The target is peptide deformylase from Actinomycetota.

Target sequence: MAVLPIRKFPDPVLREKTLPVEKIDDELHKLIKNMADTMYAAPGVGLAANQVGILKSVVVVDIDEGLMVFLNPEITWYGNETEEGEEGCLSVYPQEIQVMIPRSTKIRFKAKNEKGEPVEFEAEGLLARALQHEVDHIHGILILDRTSPEERRRALKDLAGKTLV

Starting minibinder: GPPRATPEDRALIERVLRRLARNPFAREREERYRAILNSGDAEGIEEFRADYEEFRKEMARLF

Structure prediction before any mutation:
Amino acid sequence: MAVLPIRKFPDPVLREKTLPVEKIDDELHKLIKNMADTMYAAPGVGLAANQVGILKSVVVVDIDEGLMVFLNPEITWYGNETEEGEEGCLSVYPQEIQVMIPRSTKIRFKAKNEKGEPVEFEAEGLLARALQHEVDHIHGILILDRTSPEERRRALKDLAGKTLV
Amino acid sequence: GPPRATPEDRALIERVLRRLARNPFAREREERYRAILNSGDAEGIEEFRADYEEFRKEMARLF
């Protein structure tokens, strides 16, 4: 089990689309374990595989209710009610950058678990926010894309300082 | 008041300790919470709730 390096903005891997997981094998189980270790060490409540340089549609989440693993996740419905909330991203220097992000308060979510079994449920609250964040990652979407123009400009200015030696 | 450690309090601390054990940078916090769990002391439980609530708020924004 290993804590993997978290890829940091503007690493191109964060903008790449991920490929579906097609087989459940030892390599996938090792990836899942390493992703969970990485999330816990950060610490964070969620992580997508492309944040550790692996272009597979794999997310892990733990909102203090135990580890959840989702393969090929899909949000099939977004509720009309949205709520602004502060989000940091483990790939976007979360000690310095947290931005207000509107998310649907309720979603319908579909995936396979780590055993390849289908799961489908309605999520709300922190879980709904976390799942929307992680699903964005697997499509190459960052919180910088979702926040207001004013917050994006501030964040990009701060991030420009991070890319200099 | 509610100073006694409940079974729910102990279960929460145990779950949090399992999470912290997977974080190599949280050894000091892990040691503090384990000492609280082992003592079962009402004042310790209150300290745990306050410290963890603050830590949880910060962590819950980290995706």

All structures and outcomes here are computed, not measured, with each change judged by how a structure prediction model scores the interface.

## Variant 1: position 56

Proline in place of Arg56, in the binder's third helix, is inferior to the starting design by the score. The arginine forms a salt bridge with the target's Asp64; with proline, the binder cannot be placed reliably. Proline lacks a backbone NH, so it probably disrupts the helix.

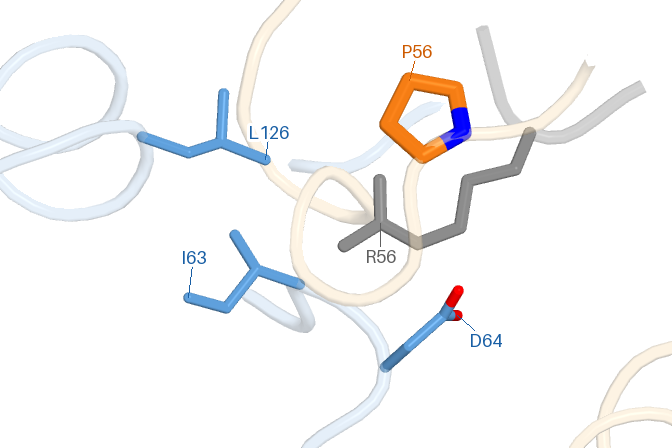
Proline (orange) in place of Arg56 (gray), overlaid on the earlier pose beside target Ile63, Asp64 and Leu126 (blue). These views use one predicted model apiece and draw its polar contacts as dashes; the text follows the consensus of the predictions, so the two can differ.

## Variant 2: position 63

Tyrosine in place of Phe63, the binder's last residue, scores about the same, so the starting design stays. Both rings lie against target Val45, Leu126, Ala130 and His133, and the added hydroxyl finds no new partner.

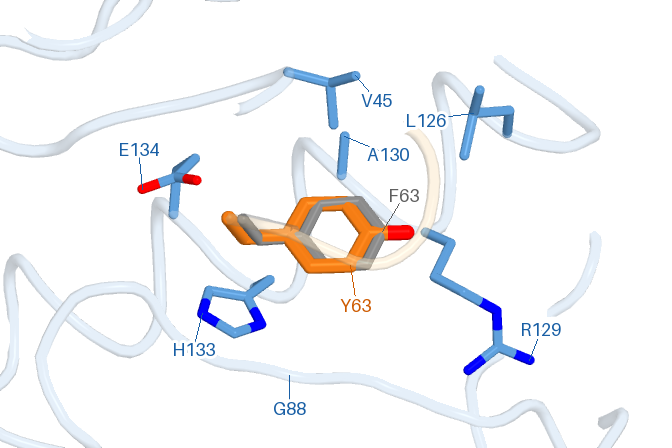
Tyrosine in place of Phe63, among target Val45, Leu126 and His133.

## Variant 3: positions 44, 60 and 63

Serine in place of Gly44, methionine in place of Ala60 and isoleucine in place of Phe63 come out level and are not kept. Methionine reaches target Val45, Ile63 and Leu126, but the terminal residue loses its backbone hydrogen bonds to target Gly88 and Leu90. Gain and loss may cancel; the serine makes no lasting contact.

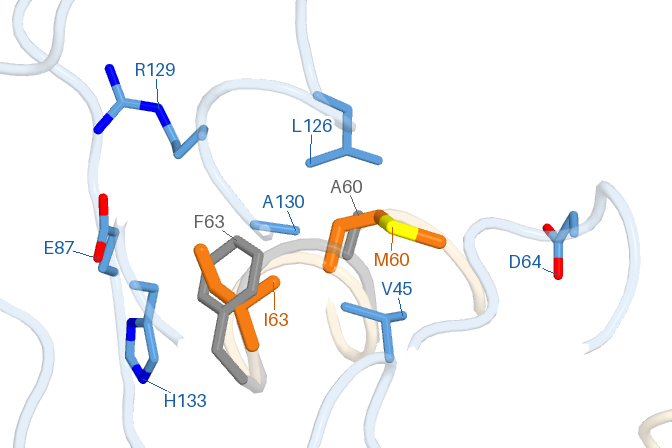
Isoleucine in place of Phe63 and methionine in place of Ala60, near target Val45, Leu126 and His133.

## Variant 4: positions 19, 22 and 61

With asparagine in place of Arg19, leucine in place of Arg22 and serine in place of Arg61, the design falls behind in the prediction. No dependable pose emerges. These arginines pair with target Asp64, Asp37 and Glu86, respectively, so lost charge complementarity is a plausible cause.

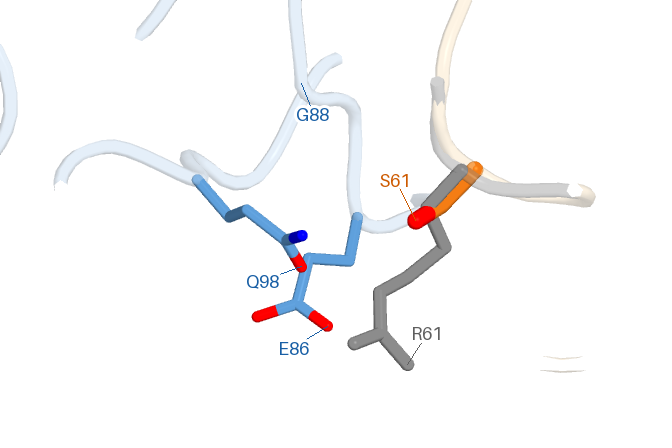
Serine in place of Arg61, near target Glu86, Gly88 and Gln98.

## Variant 5: positions 26 and 62

Serine in place of Ala26 and isoleucine in place of Leu62 are inferior by the score, and the pose is uncertain. Ala26, in a loop, has no stable contact, whereas Leu62 touches target Pro94 and bonds to the backbone of target Val45. Branching close to the backbone may fit poorly here.

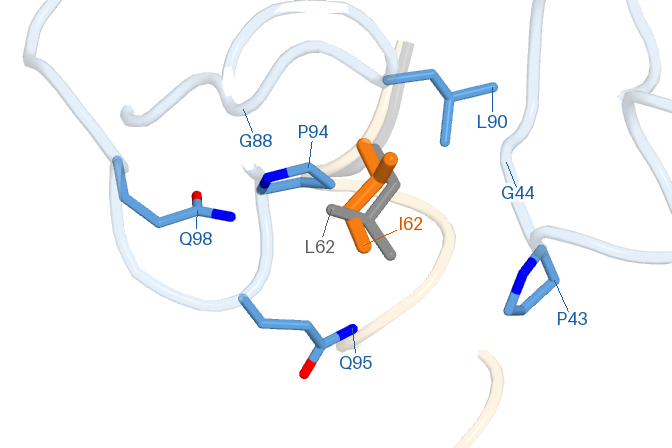
Isoleucine in place of Leu62, near target Gly44, Leu90 and Pro94.

## Variant 6: positions 62 and 63

Glycine in place of Leu62 and leucine in place of Phe63 come out ahead, giving a new best design so far. Glycine keeps the backbone bond to target Val45, and leucine nestles against target Val45, Ala130 and His133. The binder's Arg61 moves its backbone bond from target Gly88 to Cys89 and gives up the Glu86 salt bridge. A slimmer tail may seat better, though neither replacement is tested alone.

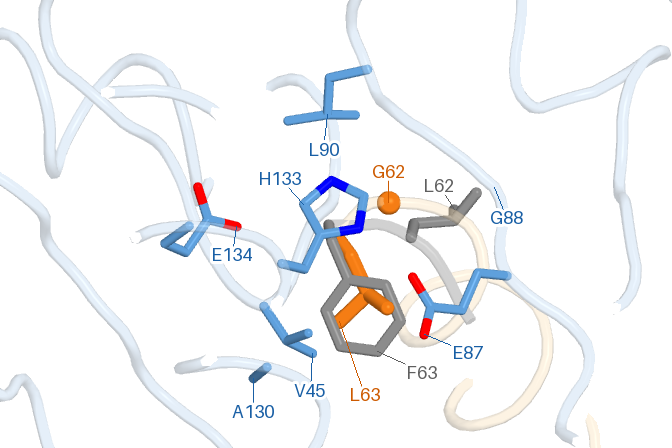
Glycine in place of Leu62 and leucine in place of Phe63, near target Val45 and His133.

## Variant 7: position 52

Lysine in place of Tyr52, in the third helix, comes out behind. The tyrosine hydrogen-bonds to target Asp64. Lysine could in principle pair with that acid, yet no convincing complex is predicted, suggesting that a flexible cation cannot substitute for the rigid ring.

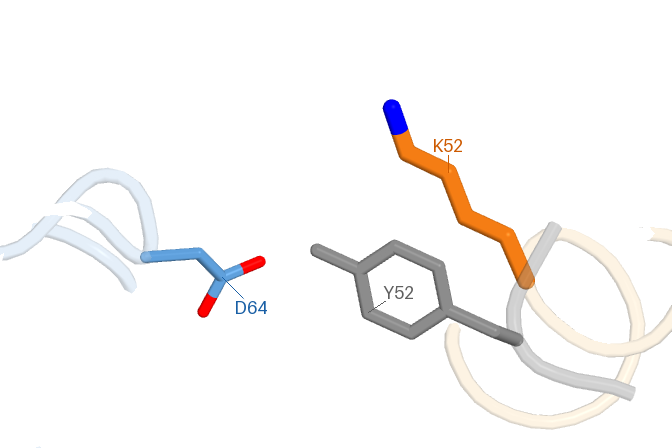
Lysine in place of Tyr52, overlaid on the earlier pose beside target Asp64.

## Variant 8: positions 56, 59 and 62

Lysine in place of Arg56, asparagine in place of Met59 and threonine in place of Gly62 give an inferior score and an unresolved pose. Arg56 only grazes target Asp64 at this stage. Likelier causes are the loss of Met59's nonpolar contact with target Pro43, or crowding where Gly62 meets target Val45.

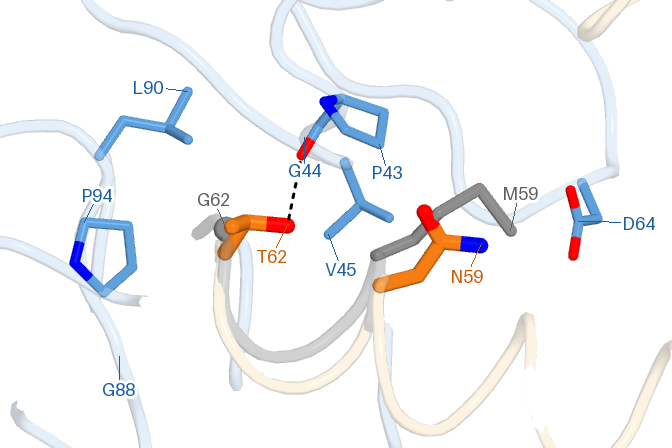
Threonine in place of Gly62 and asparagine in place of Met59, near target Pro43 and Val45.

## Variant 9: positions 15 and 58

With asparagine in place of Arg15 and aspartate in place of Glu58, the design comes out behind, with no trustworthy placement. Arg15 reaches from the first helix to the backbone of target Asp64, and Glu58 rests on target Pro43. The shorter side chains may not span those gaps.

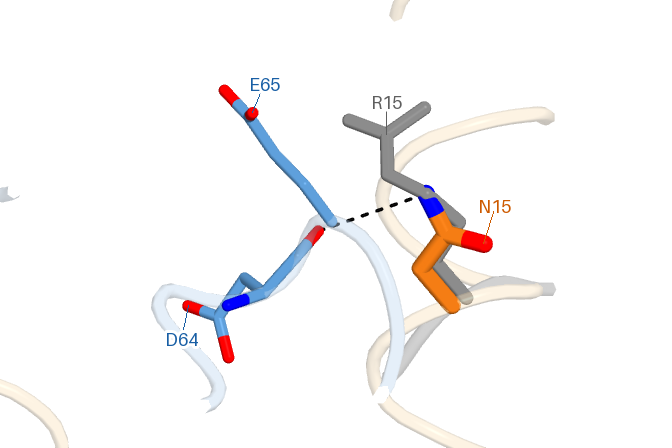
Asparagine in place of Arg15, near target Asp64 and Glu65.

## Variant 10: position 60

Methionine in place of Ala60 is superior by the score and is carried forward. Alanine only brushes target Val45, while methionine lies against both Val45 and Leu126, probably burying more nonpolar surface. In variant 3, the different tail may have masked this benefit.

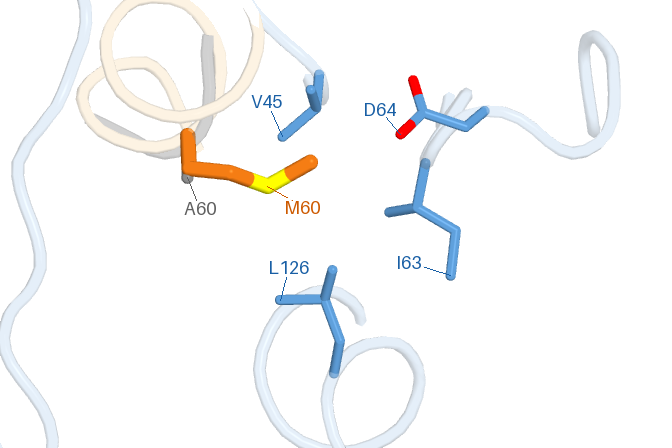
Methionine in place of Ala60, near target Val45 and Leu126.

## Variant 11: positions 15, 58 and 59

Histidine in place of Arg15, tyrosine in place of Glu58 and threonine in place of Met59 trail the best design so far. Tyrosine adds contact with target Gln95, but histidine scarcely reaches target Asp64, and the binder's Arg19 loses its bonds to the backbone of target Gly44 and Asp62. The first helix's losses appear to outweigh the gains.

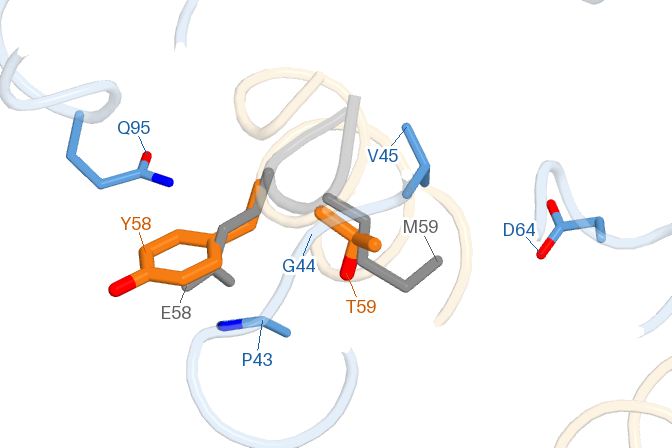
Threonine in place of Met59 and tyrosine in place of Glu58, near target Pro43 and Gln95.

## Variant 12: positions 62 and 63

Phenylalanine in place of Gly62 and glutamine in place of Leu63 prove inferior by the score. The ring reaches target Pro94 and glutamine hydrogen-bonds to target His133, but the binder shifts, and its Arg19 and Asn23 let go of target Tyr40. New contacts at the tail seem to cost others far away.

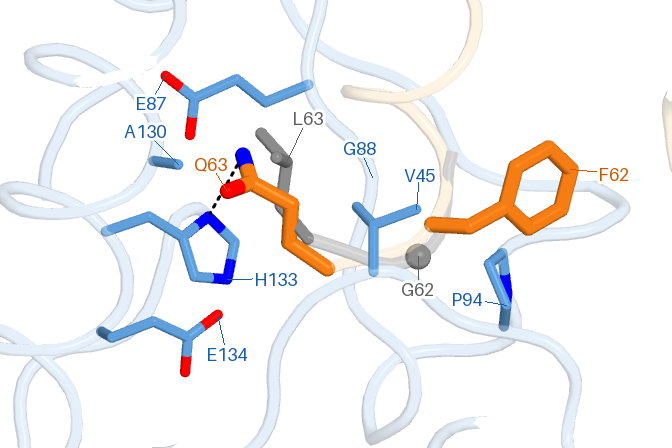
Phenylalanine in place of Gly62 and glutamine in place of Leu63, near target Pro94 and His133.

## Variant 13: position 55

Tyrosine in place of Phe55, in the third helix, comes out ahead and is kept. Either ring rests on target Pro43, so the local contacts do not explain the gain. It may be indirect: the binder's Arg15 gains a salt bridge to target Asp64, and its Glu58 a hydrogen bond to target Gln95.

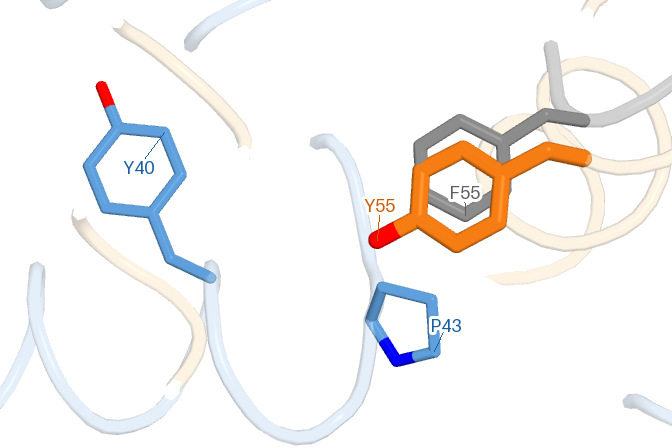
Tyrosine in place of Phe55, near target Tyr40 and Pro43.

## Variant 14: positions 24, 25 and 62

Isoleucine in place of Pro24, valine in place of Phe25 and serine in place of Gly62 fall far behind. Both loop positions lose hold of target Ala41, the binder moves, and its Arg15 parts from target Asp64. Serine keeps the bond to target Val45, which hints at the loop as the cause without clearing position 62.

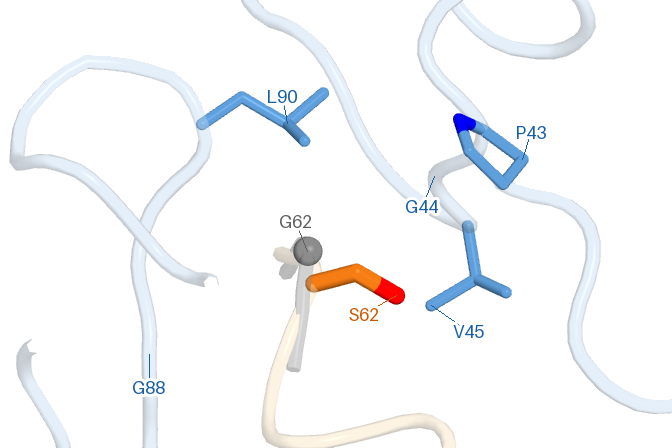
Serine in place of Gly62, near target Gly44, Val45 and Leu90.

## Variant 15: positions 16, 39 and 56

Alanine in place of both Val16 and Ser39, with glutamine in place of Arg56, leaves the score essentially unchanged, and none is kept. Neither alanine engages the target. Glutamine turns the salt bridge with target Asp64 into a hydrogen bond, so charge at position 56 looks dispensable.

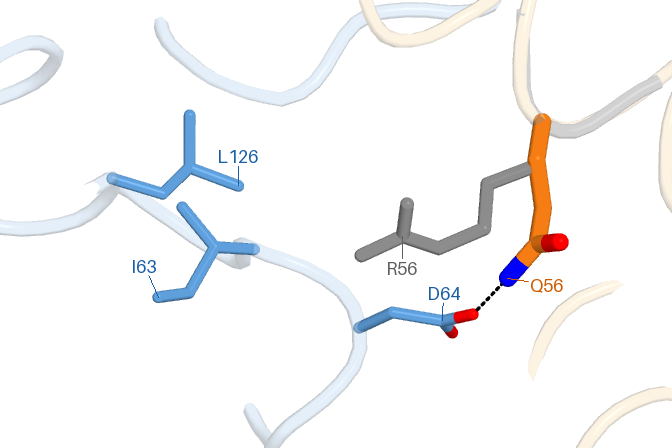
Glutamine in place of Arg56, near target Ile63, Asp64 and Leu126.

## Variant 16: positions 23, 50 and 56

Methionine in place of Asn23, arginine in place of Ala50 and glutamine in place of Arg56 are superior by the score, and all join the best design so far. In the loop, methionine gives up a hydrogen bond to target Tyr40 but lies across Tyr40 and Pro43, while the binder's Tyr55 gains a bond to target Asp64. Arg50 and Gln56 make no persistent contact, so methionine is a plausible but unproven contributor.

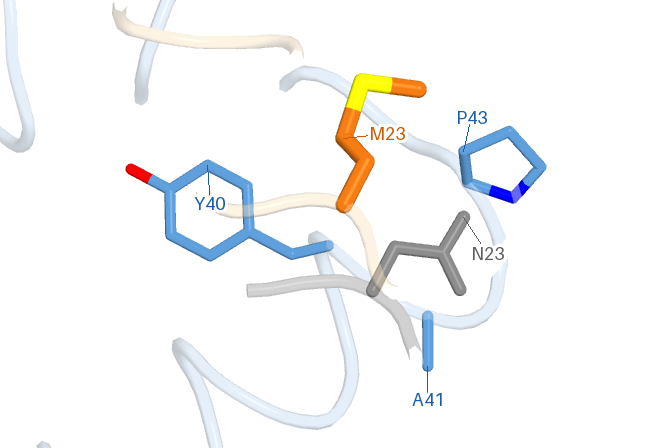
Methionine in place of Asn23, near target Tyr40, Ala41 and Pro43.

## Variant 17: position 44

Alanine in place of the binder's Gly44 roughly ties in the prediction and is not adopted. Alanine generally suits a helix better, but neither residue engages the target from this spot in the third helix.

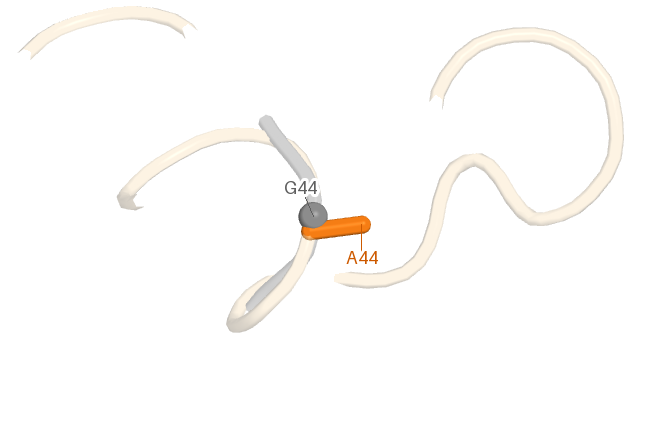
Alanine in place of Gly44, with no target residue near enough to draw.

## Variant 18: position 22

Aspartate in place of Arg22, in the first helix, is far inferior by the score. Arginine lies against target Tyr40; aspartate does not, and the binder's Met23 and Pro24 lose Tyr40 too. The short acid may also be repelled by target Asp37, an earlier partner of this arginine.

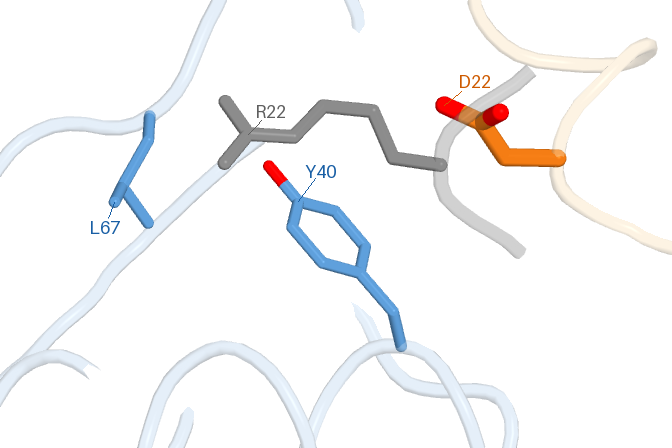
Aspartate in place of Arg22, with target Tyr40 and Leu67.

## Variant 19: positions 16, 24 and 61

Aspartate in place of Val16, phenylalanine in place of Pro24 and serine in place of Arg61 come out far behind, with no credible pose. Any could contribute: aspartate puts an acid near target Asp64, proline's fit against target Met1, Tyr40 and Ala41 is removed, and serine may not reach target Gln98.

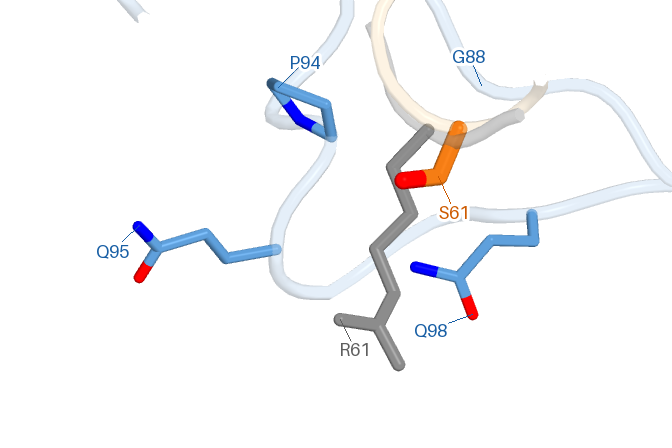
Serine in place of Arg61, near target Gly88, Gln95 and Gln98.

## The resulting design

The best design overall is variant 16, far ahead of the start in the prediction and with a confidently modelled interface. It carries Met23, Arg50, Tyr55, Gln56, Met60, Gly62 and Leu63.

Final sequence: GPPRATPEDRALIERVLRRLARMPFAREREERYRAILNSGDAEGIEEFRRDYEEYQKEMMRGL

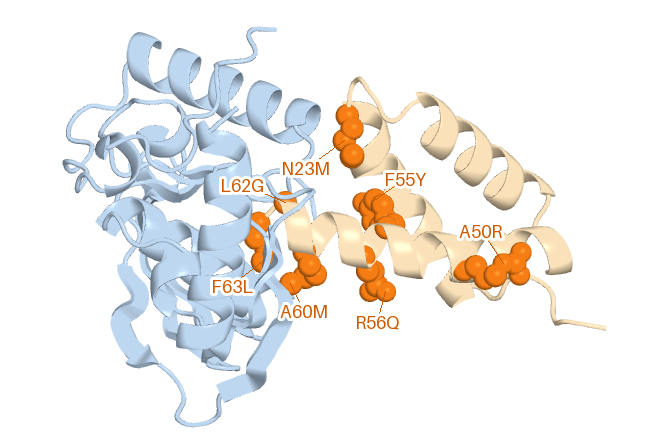
The final complex, with the target pale blue, the binder pale orange and side chains that differ from the start as orange spheres.

## What this target wants

At the binder's tail, the predictions favor backbone hydrogen bonds flanked by nonpolar side chains. Met60 covers target Leu126, Arg61 bonds to target Cys89, Gly62 bonds to target Val45 and Gly46, and Leu63 sits against target Val45, Ala130 and His133. Nearby, they favor methionine at 59 and tyrosine at 52 and 55. Only Met60 and Tyr55 show gains as single replacements.

In the first helix, they favor arginines: at 15 and 19 facing the target's acidic Asp62, Asp64 and Glu65, and at 22 against target Tyr40. The nonpolar loop of Met23, Pro24 and Phe25 covers the target's surface around Tyr40 and Ala41.

The predictions disfavor aspartate at 22, lysine at 52 and proline at 56. On the less direct evidence of combined replacements, they also argue against enlarging Gly62, shortening Met59 or the arginines at 15, 19 and 61, and replacing Pro24.